# Shaping a minibinder for a Bacteroides AHH domain-containing protein

A methionine projects from a helix of the target, an AHH domain-containing protein from Bacteroides, amid nonpolar and charged neighbours. A 64-residue minibinder lays its second and third helices against this surface. All structures and binding effects described here are computed predictions, not laboratory measurements.

Target sequence: MDVFGLRGKESFPSWMKRRKGFERHHIIPYHLKDHPIIVESGININGATNMIFLPRYESNHPTKMTHRHFRIGNEHHSAYDKEIEIELYKLSMQARLEKWSPEMMRQKILQLQHKKRRQLNNRNSYKK

Starting binder: MKEEEAVEAARKRGIDPEIFREIYRSMVRYIEGDSLSEKDLERLAYLFRKYMREVLLAIEEVMK

Folding the sequences together gives this model.
């Protein structure tokens, strides 16, 4: 049992039960829930558009990226988390330059979530 | 937007003008679709993390 399963740290929505061979994954990492564009948009970090099951091993799913590629908790941040963080800074700046409403911010975050979901569903997306 | 007005607004908030220009120009290029190298993105993320509030406020002031 992972100690991080305690409420108050990283938490998952109650509707998303554990599944054998899979890990629950936040598309936008949970630790970014207080980023200005997330707060201003009102997006729920535990909302369905931000949640996905990733297989623990390649044998658990034919095409999805495995969860271990996105492991958090060492002093070196994964490229995935850094990519998401910079995208959120980009959206925050665009929102000011283009004077987005919260609804526009939400639409842009949904677009980012959809893009990352497609990448996570295709193991070859990160073979550069 | 007038970049130099934003630079001055950022300076008043404690950001070195050359640092602000770097953040602004790099991010605008990224917004417009230019690739940035992995090292450039990492530096931009570092600078934005450090100065995000001040950068965003400076831009808001000019964009009123």
């Amino acid at each position: 049992m992972d100690v991080f399963g305690l409420r108050g740290k990283e938490s998952f929505p109650s509707w998303m039960k554990r599944r054998k061979g899979f890990e629950r994954h936040h598309i936008i990492p949970y630790h970014l829930k207080d980023h200005p564009i997330i707060v201003e948009s009102g997006i729920n970090i535990n909302g369905a558009t931000n949640m996905i099951f990733l297989p623990r091993y390649e044998s658990n799913h034919p095409t999805k990226m495995t969860h271990r590629h996105f492991r958090i908790g060492n002093e070196h941040h994964s490229a995935y988390d850094k990519e998401i963080e910079i995208e959120l800074y980009k959206l925050s700046m665009q929102a000011r330059l283009e004077k987005w409403s919260p609804e526009m911010m939400r639409q842009k975050i949904l677009q980012l979530q959809h893009k990352k979901r497609r990448q996570l569903n295709n193991r070859n997306s990160y073979k550069k | 937007m007038k970049e130099e007005e934003a630079v001055e607004a950022a300076r008043k908030r404690g950001i070195d003008p050359e640092i602000f220009r770097e953040i602004y120009r790099s991010m605008v290029r990224y917004i417009e679709g230019d690739s940035l190298s992995e090292k450039d993105l990492e530096r931009l993320a570092y600078l934005f993390r450090k100065y995000m509030r001040e950068v965003l406020l400076a831009i808001e002031e000019v964009m009123k």

Each mutant is made from, and compared with, the reference: the best design so far. Residues belong to the binder unless marked as the target's.

## Y24F+V28R

In helix 2, Y24 rests on target M93, while V28 grazes target M93 and L97. Should we expect Y24F+V28R to boost binding?

Result: No, expect a decline. F24 only brushes target M93, and R28 finds no lasting partner. A charge may suit this nonpolar patch poorly, but either substitution could be responsible.

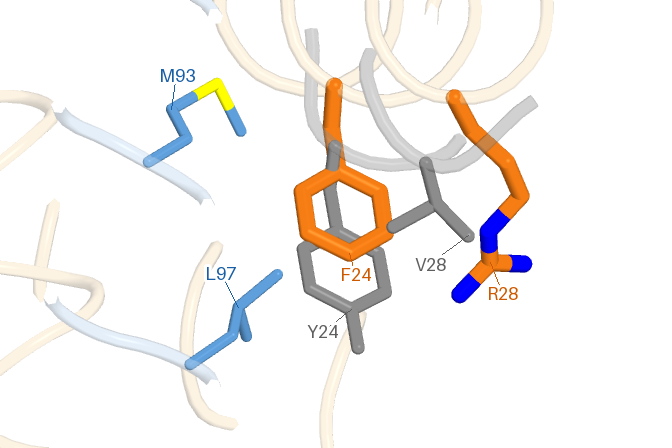
Y24F+V28R beside target M93 and L97, with old side chains gray, new ones orange and target residues blue. These views use one predicted model apiece and draw its polar contacts as dashes; the text counts only contacts that most of the models share.

## L56F

L56, in helix 3, lies against target S92 and R96. Does L56F weaken or strengthen the predicted association?

Result: It weakens it. F56 adds target M93, but the binder shifts, and Y24 and M27 lose their hold on that methionine. In this setting, the larger ring seems to fit at helix 2's expense.

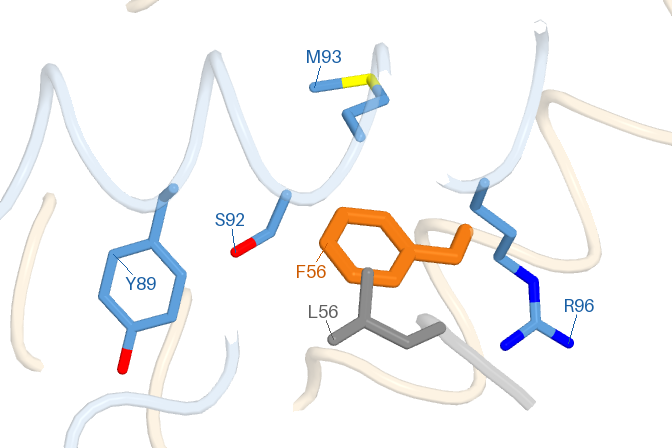
L56F with target Y89, S92, M93 and R96.

## R49M+E60Q

Helix 3 forms salt bridges from R49 to target E85 and from E60 to target R96. Is R49M+E60Q likely to harm binding?

Result: Yes, likely severely. The binder can no longer be placed reliably. Losing the charge pairs is a plausible cause, though this mutant cannot separate them.

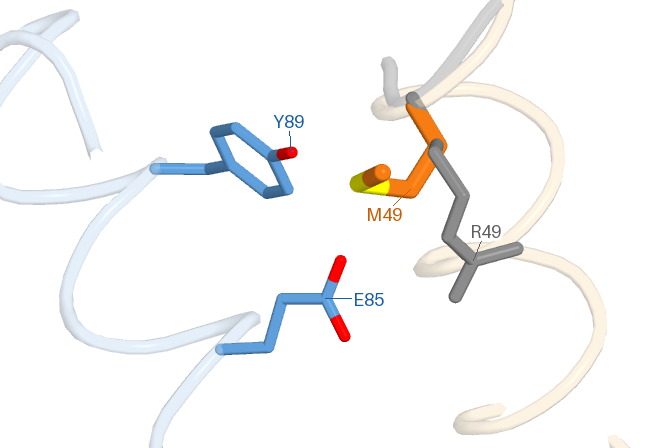
The R49M substitution with target E85 and Y89.

## R49M

Here only R49, the partner of target E85, changes. What would you expect R49M to do to binding strength, if anything?

Result: Probably weaken it greatly. Even with E60 intact, no dependable binding arrangement emerges. Methionine is long but uncharged, which suggests that the positive charge matters.

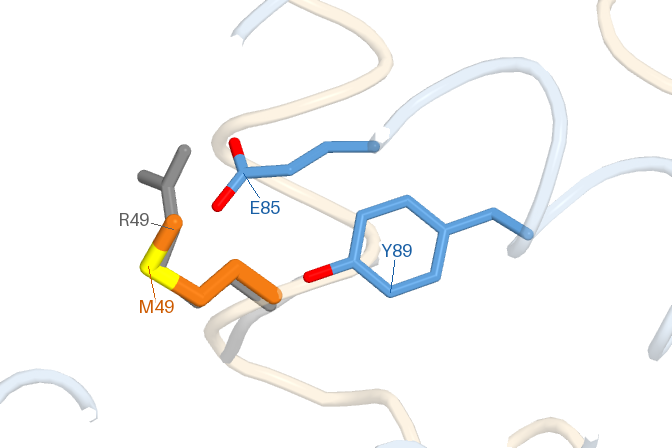
R49M alone, with target E85 and Y89.

## M1R+M63E

M1, at the chain's start, touches target L97. M63, in helix 3, contacts target L97 and K99, with a backbone hydrogen bond to the latter. Does M1R+M63E favour or disfavour binding?

Result: It strongly disfavours predicted binding, leaving the binder's position uncertain. Charges near the nonpolar target L97 may be costly, but neither substitution is isolated.

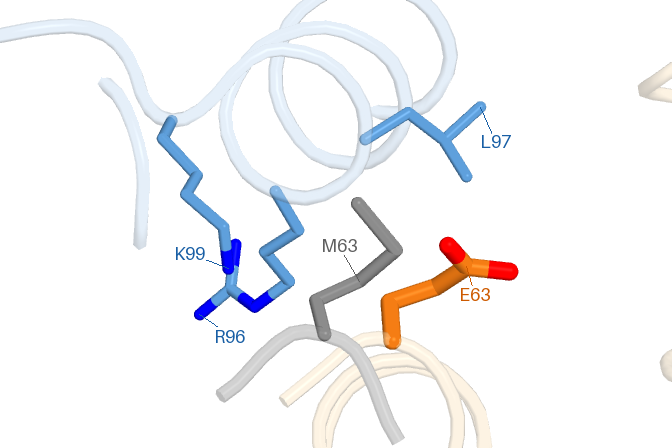
M63E with target R96, L97 and K99.

## E60L

E60 lies along target R96 and pairs with its charge. Should we expect E60L to boost binding?

Result: No, expect a steep decline. The modelled complex becomes unreliable. Leucine could cover the arginine's hydrocarbon stem, but presumably cannot make up for the salt bridge.

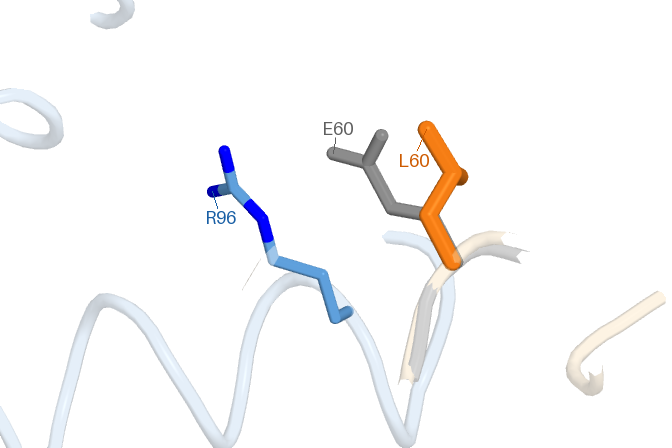
E60L laid onto the earlier design's pose, beside target R96.

## V28M

V28 sits just within reach of target M93 and L97. Does V28M weaken or strengthen the predicted association?

Result: It strengthens it, and this mutant becomes the reference. M28 settles against target L97, while A45 gains contact with target I86 and L56 with target M93. A longer nonpolar side chain appears to span a gap that valine leaves open.

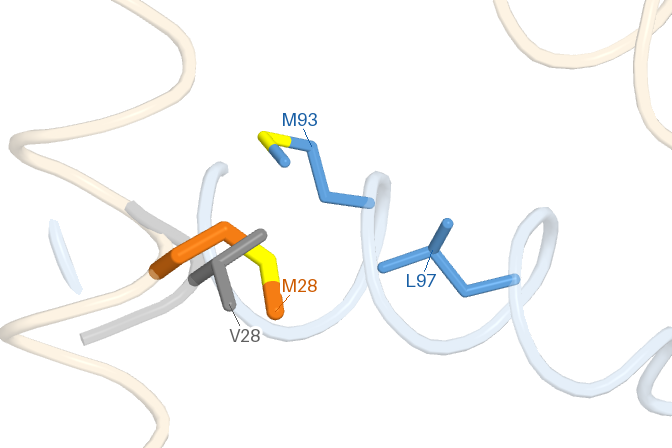
V28M with target M93 and L97.

## M52Q+L56F

In helix 3, M52 now touches target H35, P36 and Y89, and L56 touches target S92, M93 and R96. Is M52Q+L56F likely to harm binding?

Result: No, it is likely beneficial, and both substitutions are kept. Q52 retains target P36 and Y89, while F56 spreads across target P36, Y89, S92, M93 and R96. Since L56F alone fared worse earlier, the ring's fit may depend on Q52, M28 or both.

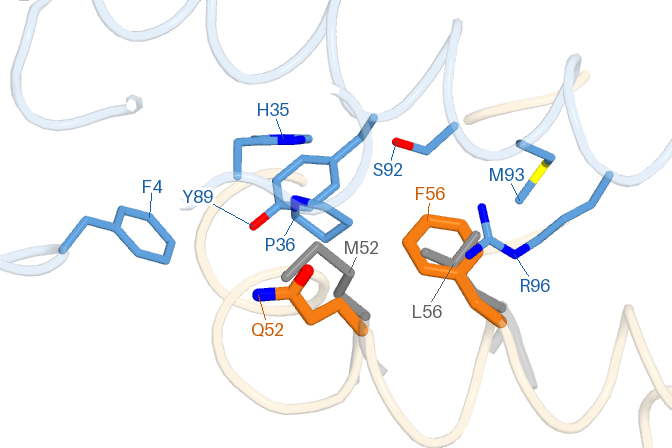
M52Q+L56F with target H35, P36, Y89, S92, M93 and R96.

## V7A+A45L

V7, in helix 1, has no regular contact with the target, and A45, in helix 3, touches target I86. What would you expect V7A+A45L to do to binding?

Result: Probably strengthen it, so both substitutions join the reference. L45 reaches target K82, E85, I86 and Y89, and M27 picks up target I86. With A7 still off the interface, leucine's fuller packing is the likelier explanation, though it is not tested alone.

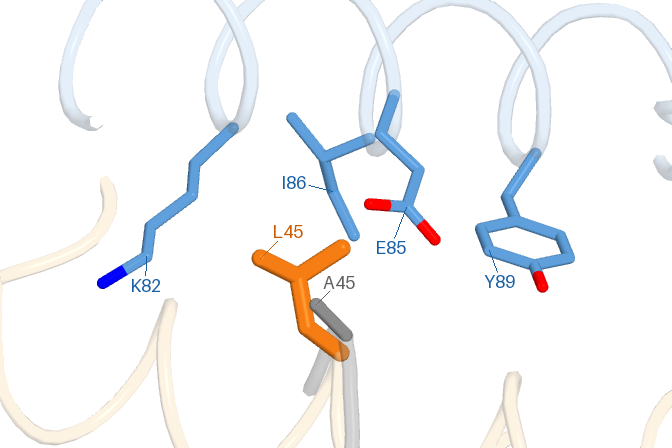
A45L with target K82, E85, I86 and Y89.

## L41E+F48L

In helix 3, L41 leans on target I86 and F48 on target Y89. Does L41E+F48L favour or disfavour binding?

Result: It heavily disfavours predicted binding. Both positions keep their partners and E41 adds a salt bridge to target K128, but M27 loses target I86. A charge against isoleucine, the missing aromatic ring, or both may outweigh the new bridge.

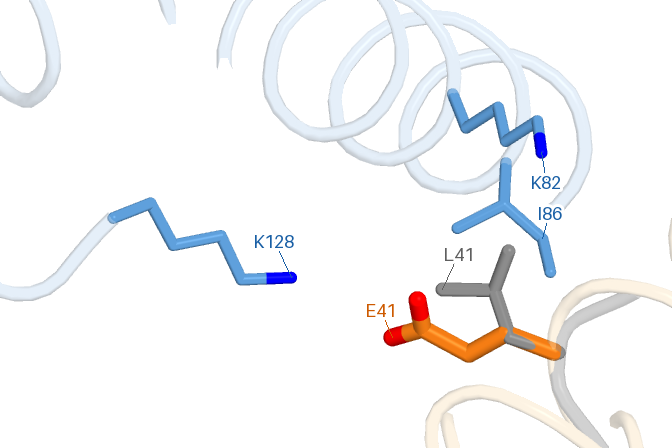
L41E with target K82, I86 and K128.

## F56K

F56 covers target Y89, S92, M93 and R96. Should we expect F56K to boost binding?

Result: No, expect a large decline. K56 keeps only target R96, bringing like charges together, while M28 loses target L97 and I31 loses target M93. Repulsion and lost packing probably both contribute.

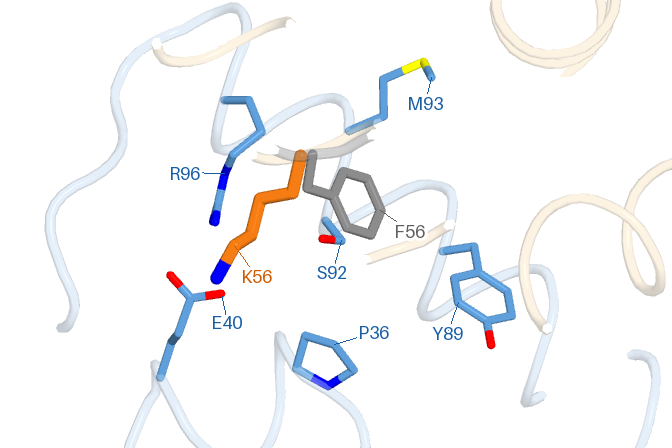
F56K with target Y89, S92, M93 and R96.

## E42W

E42, early in helix 3, lies against target K82 and forms a salt bridge with it. Does E42W weaken or strengthen the predicted association?

Result: It weakens it sharply. W42 still touches the lysine, but the bridge is gone, and M63 no longer rests on target K99. Bulk seems a poor replacement for the opposite charge.

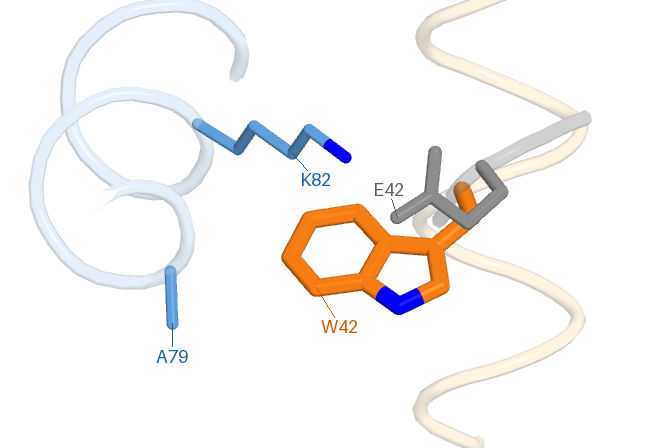
E42W with target A79 and K82.

## Q52A+M63A

Q52 contacts target P36 and Y89, and M63 contacts target L97 and K99. Is Q52A+M63A likely to harm binding?

Result: No, it is likely neutral, and the reference stays. A52 keeps target Y89, while A63 merely skims target R96 and K99. Neither long side chain appears essential, so the trouble with M1R+M63E probably goes beyond losing M63.

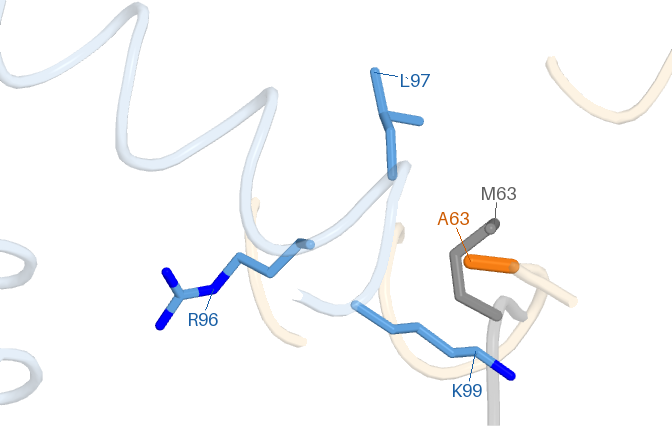
M63A with target R96, L97 and K99.

## F56Y

The ring of F56 lies over target Y89, S92, M93 and R96. What would you expect F56Y to do to binding, if anything?

Result: Probably nothing much, so F56 stays. Y56 hydrogen-bonds to target S92 and still touches target R96, but gives up target Y89 and M93. The polar gain may roughly offset the lost packing.

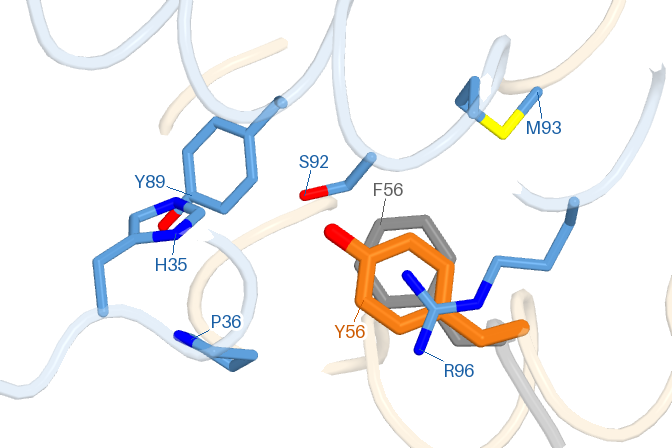
F56Y with target Y89, S92, M93 and R96.

## R49T+K64R

R49 pairs with target E85, while the terminal K64 has no consistent target partner. Does R49T+K64R favour or disfavour binding?

Result: It strongly disfavours predicted binding. T49 hardly reaches target E85 and Y89, and R64 remains unengaged. The missing salt bridge is the likelier cause, in line with R49M.

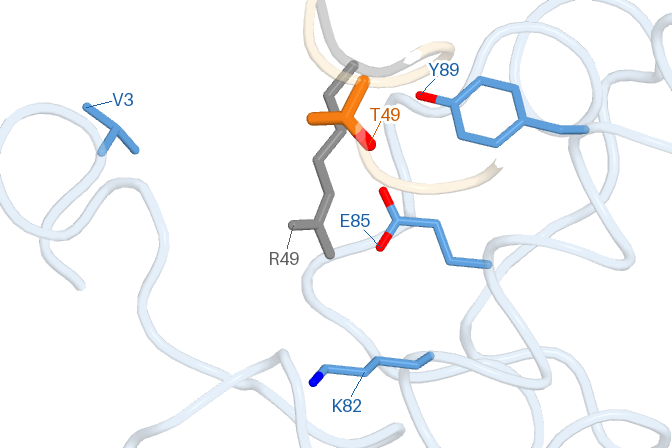
R49T with target K82, E85 and Y89.

## F48R+R49P

F48 sits against target Y89, next to the bridge from R49 to target E85. Should we expect F48R+R49P to boost binding?

Result: No, expect a major decline, with no trustworthy placement of the binder. The pair removes an aromatic ring and the bridging arginine, and proline tends to disrupt helices. Any of these could contribute.

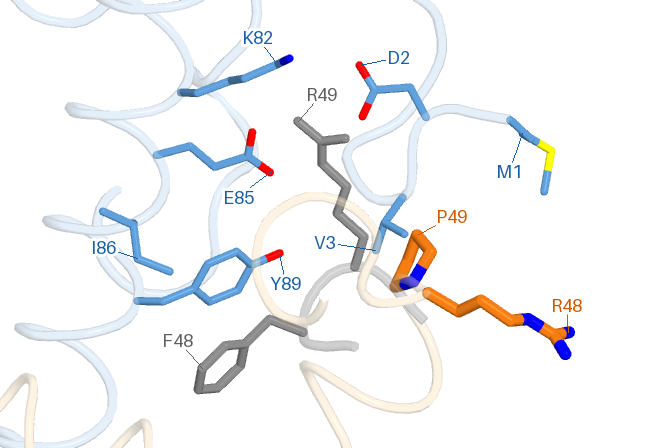
F48R+R49P laid onto the earlier design's pose, near target K82, E85, I86 and Y89.

## The final design

The best design comes from the V7A+A45L mutant and carries V7A+V28M+A45L+M52Q+L56F in all. It is predicted to be far better than the starting binder, and its interface is modelled with confidence.

Final binder: MKEEEAAEAARKRGIDPEIFREIYRSMMRYIEGDSLSEKDLERLLYLFRKYQREVFLAIEEVMK

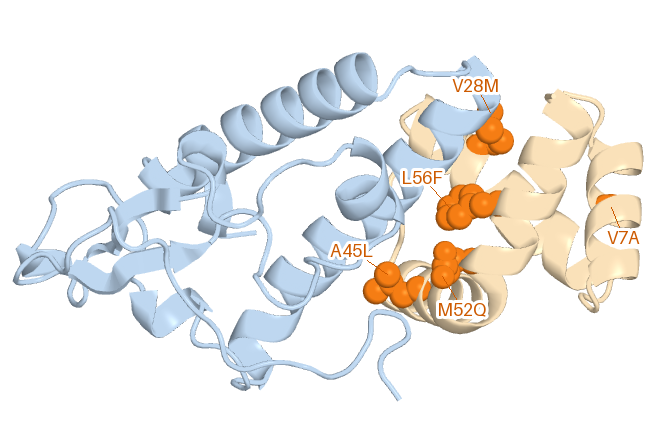
The whole final complex, with the target pale blue, the binder pale orange and side chains that differ from the start as orange spheres.

## What does this target want from a binder?

The predictions favour nonpolar cover along target I86, Y89, M93 and L97. Helix 2 supplies Y24, M27, Y30 and I31, and does better with methionine than valine at position 28. Helix 3 supplies L41, L44, F48 and I59, with leucine apparently preferable to alanine at 45. Position 56 suits phenylalanine or tyrosine in the final setting, although phenylalanine is a setback in the starting one.

They also favour matching charges along that strip: E42 for target K82, R49 for target E85 and E60 for target R96. An uncharged replacement at any one of these sharply lowers predicted binding. Positions 52 and 63 are more forgiving, accepting alanine together.

The predictions argue against trading those salt bridges for nonpolar bulk, or placing a positive charge at 56 beside target R96. Less certainly, since the evidence comes from paired substitutions, they discourage proline within helix 3 and new charges facing target I86, Y89 or L97.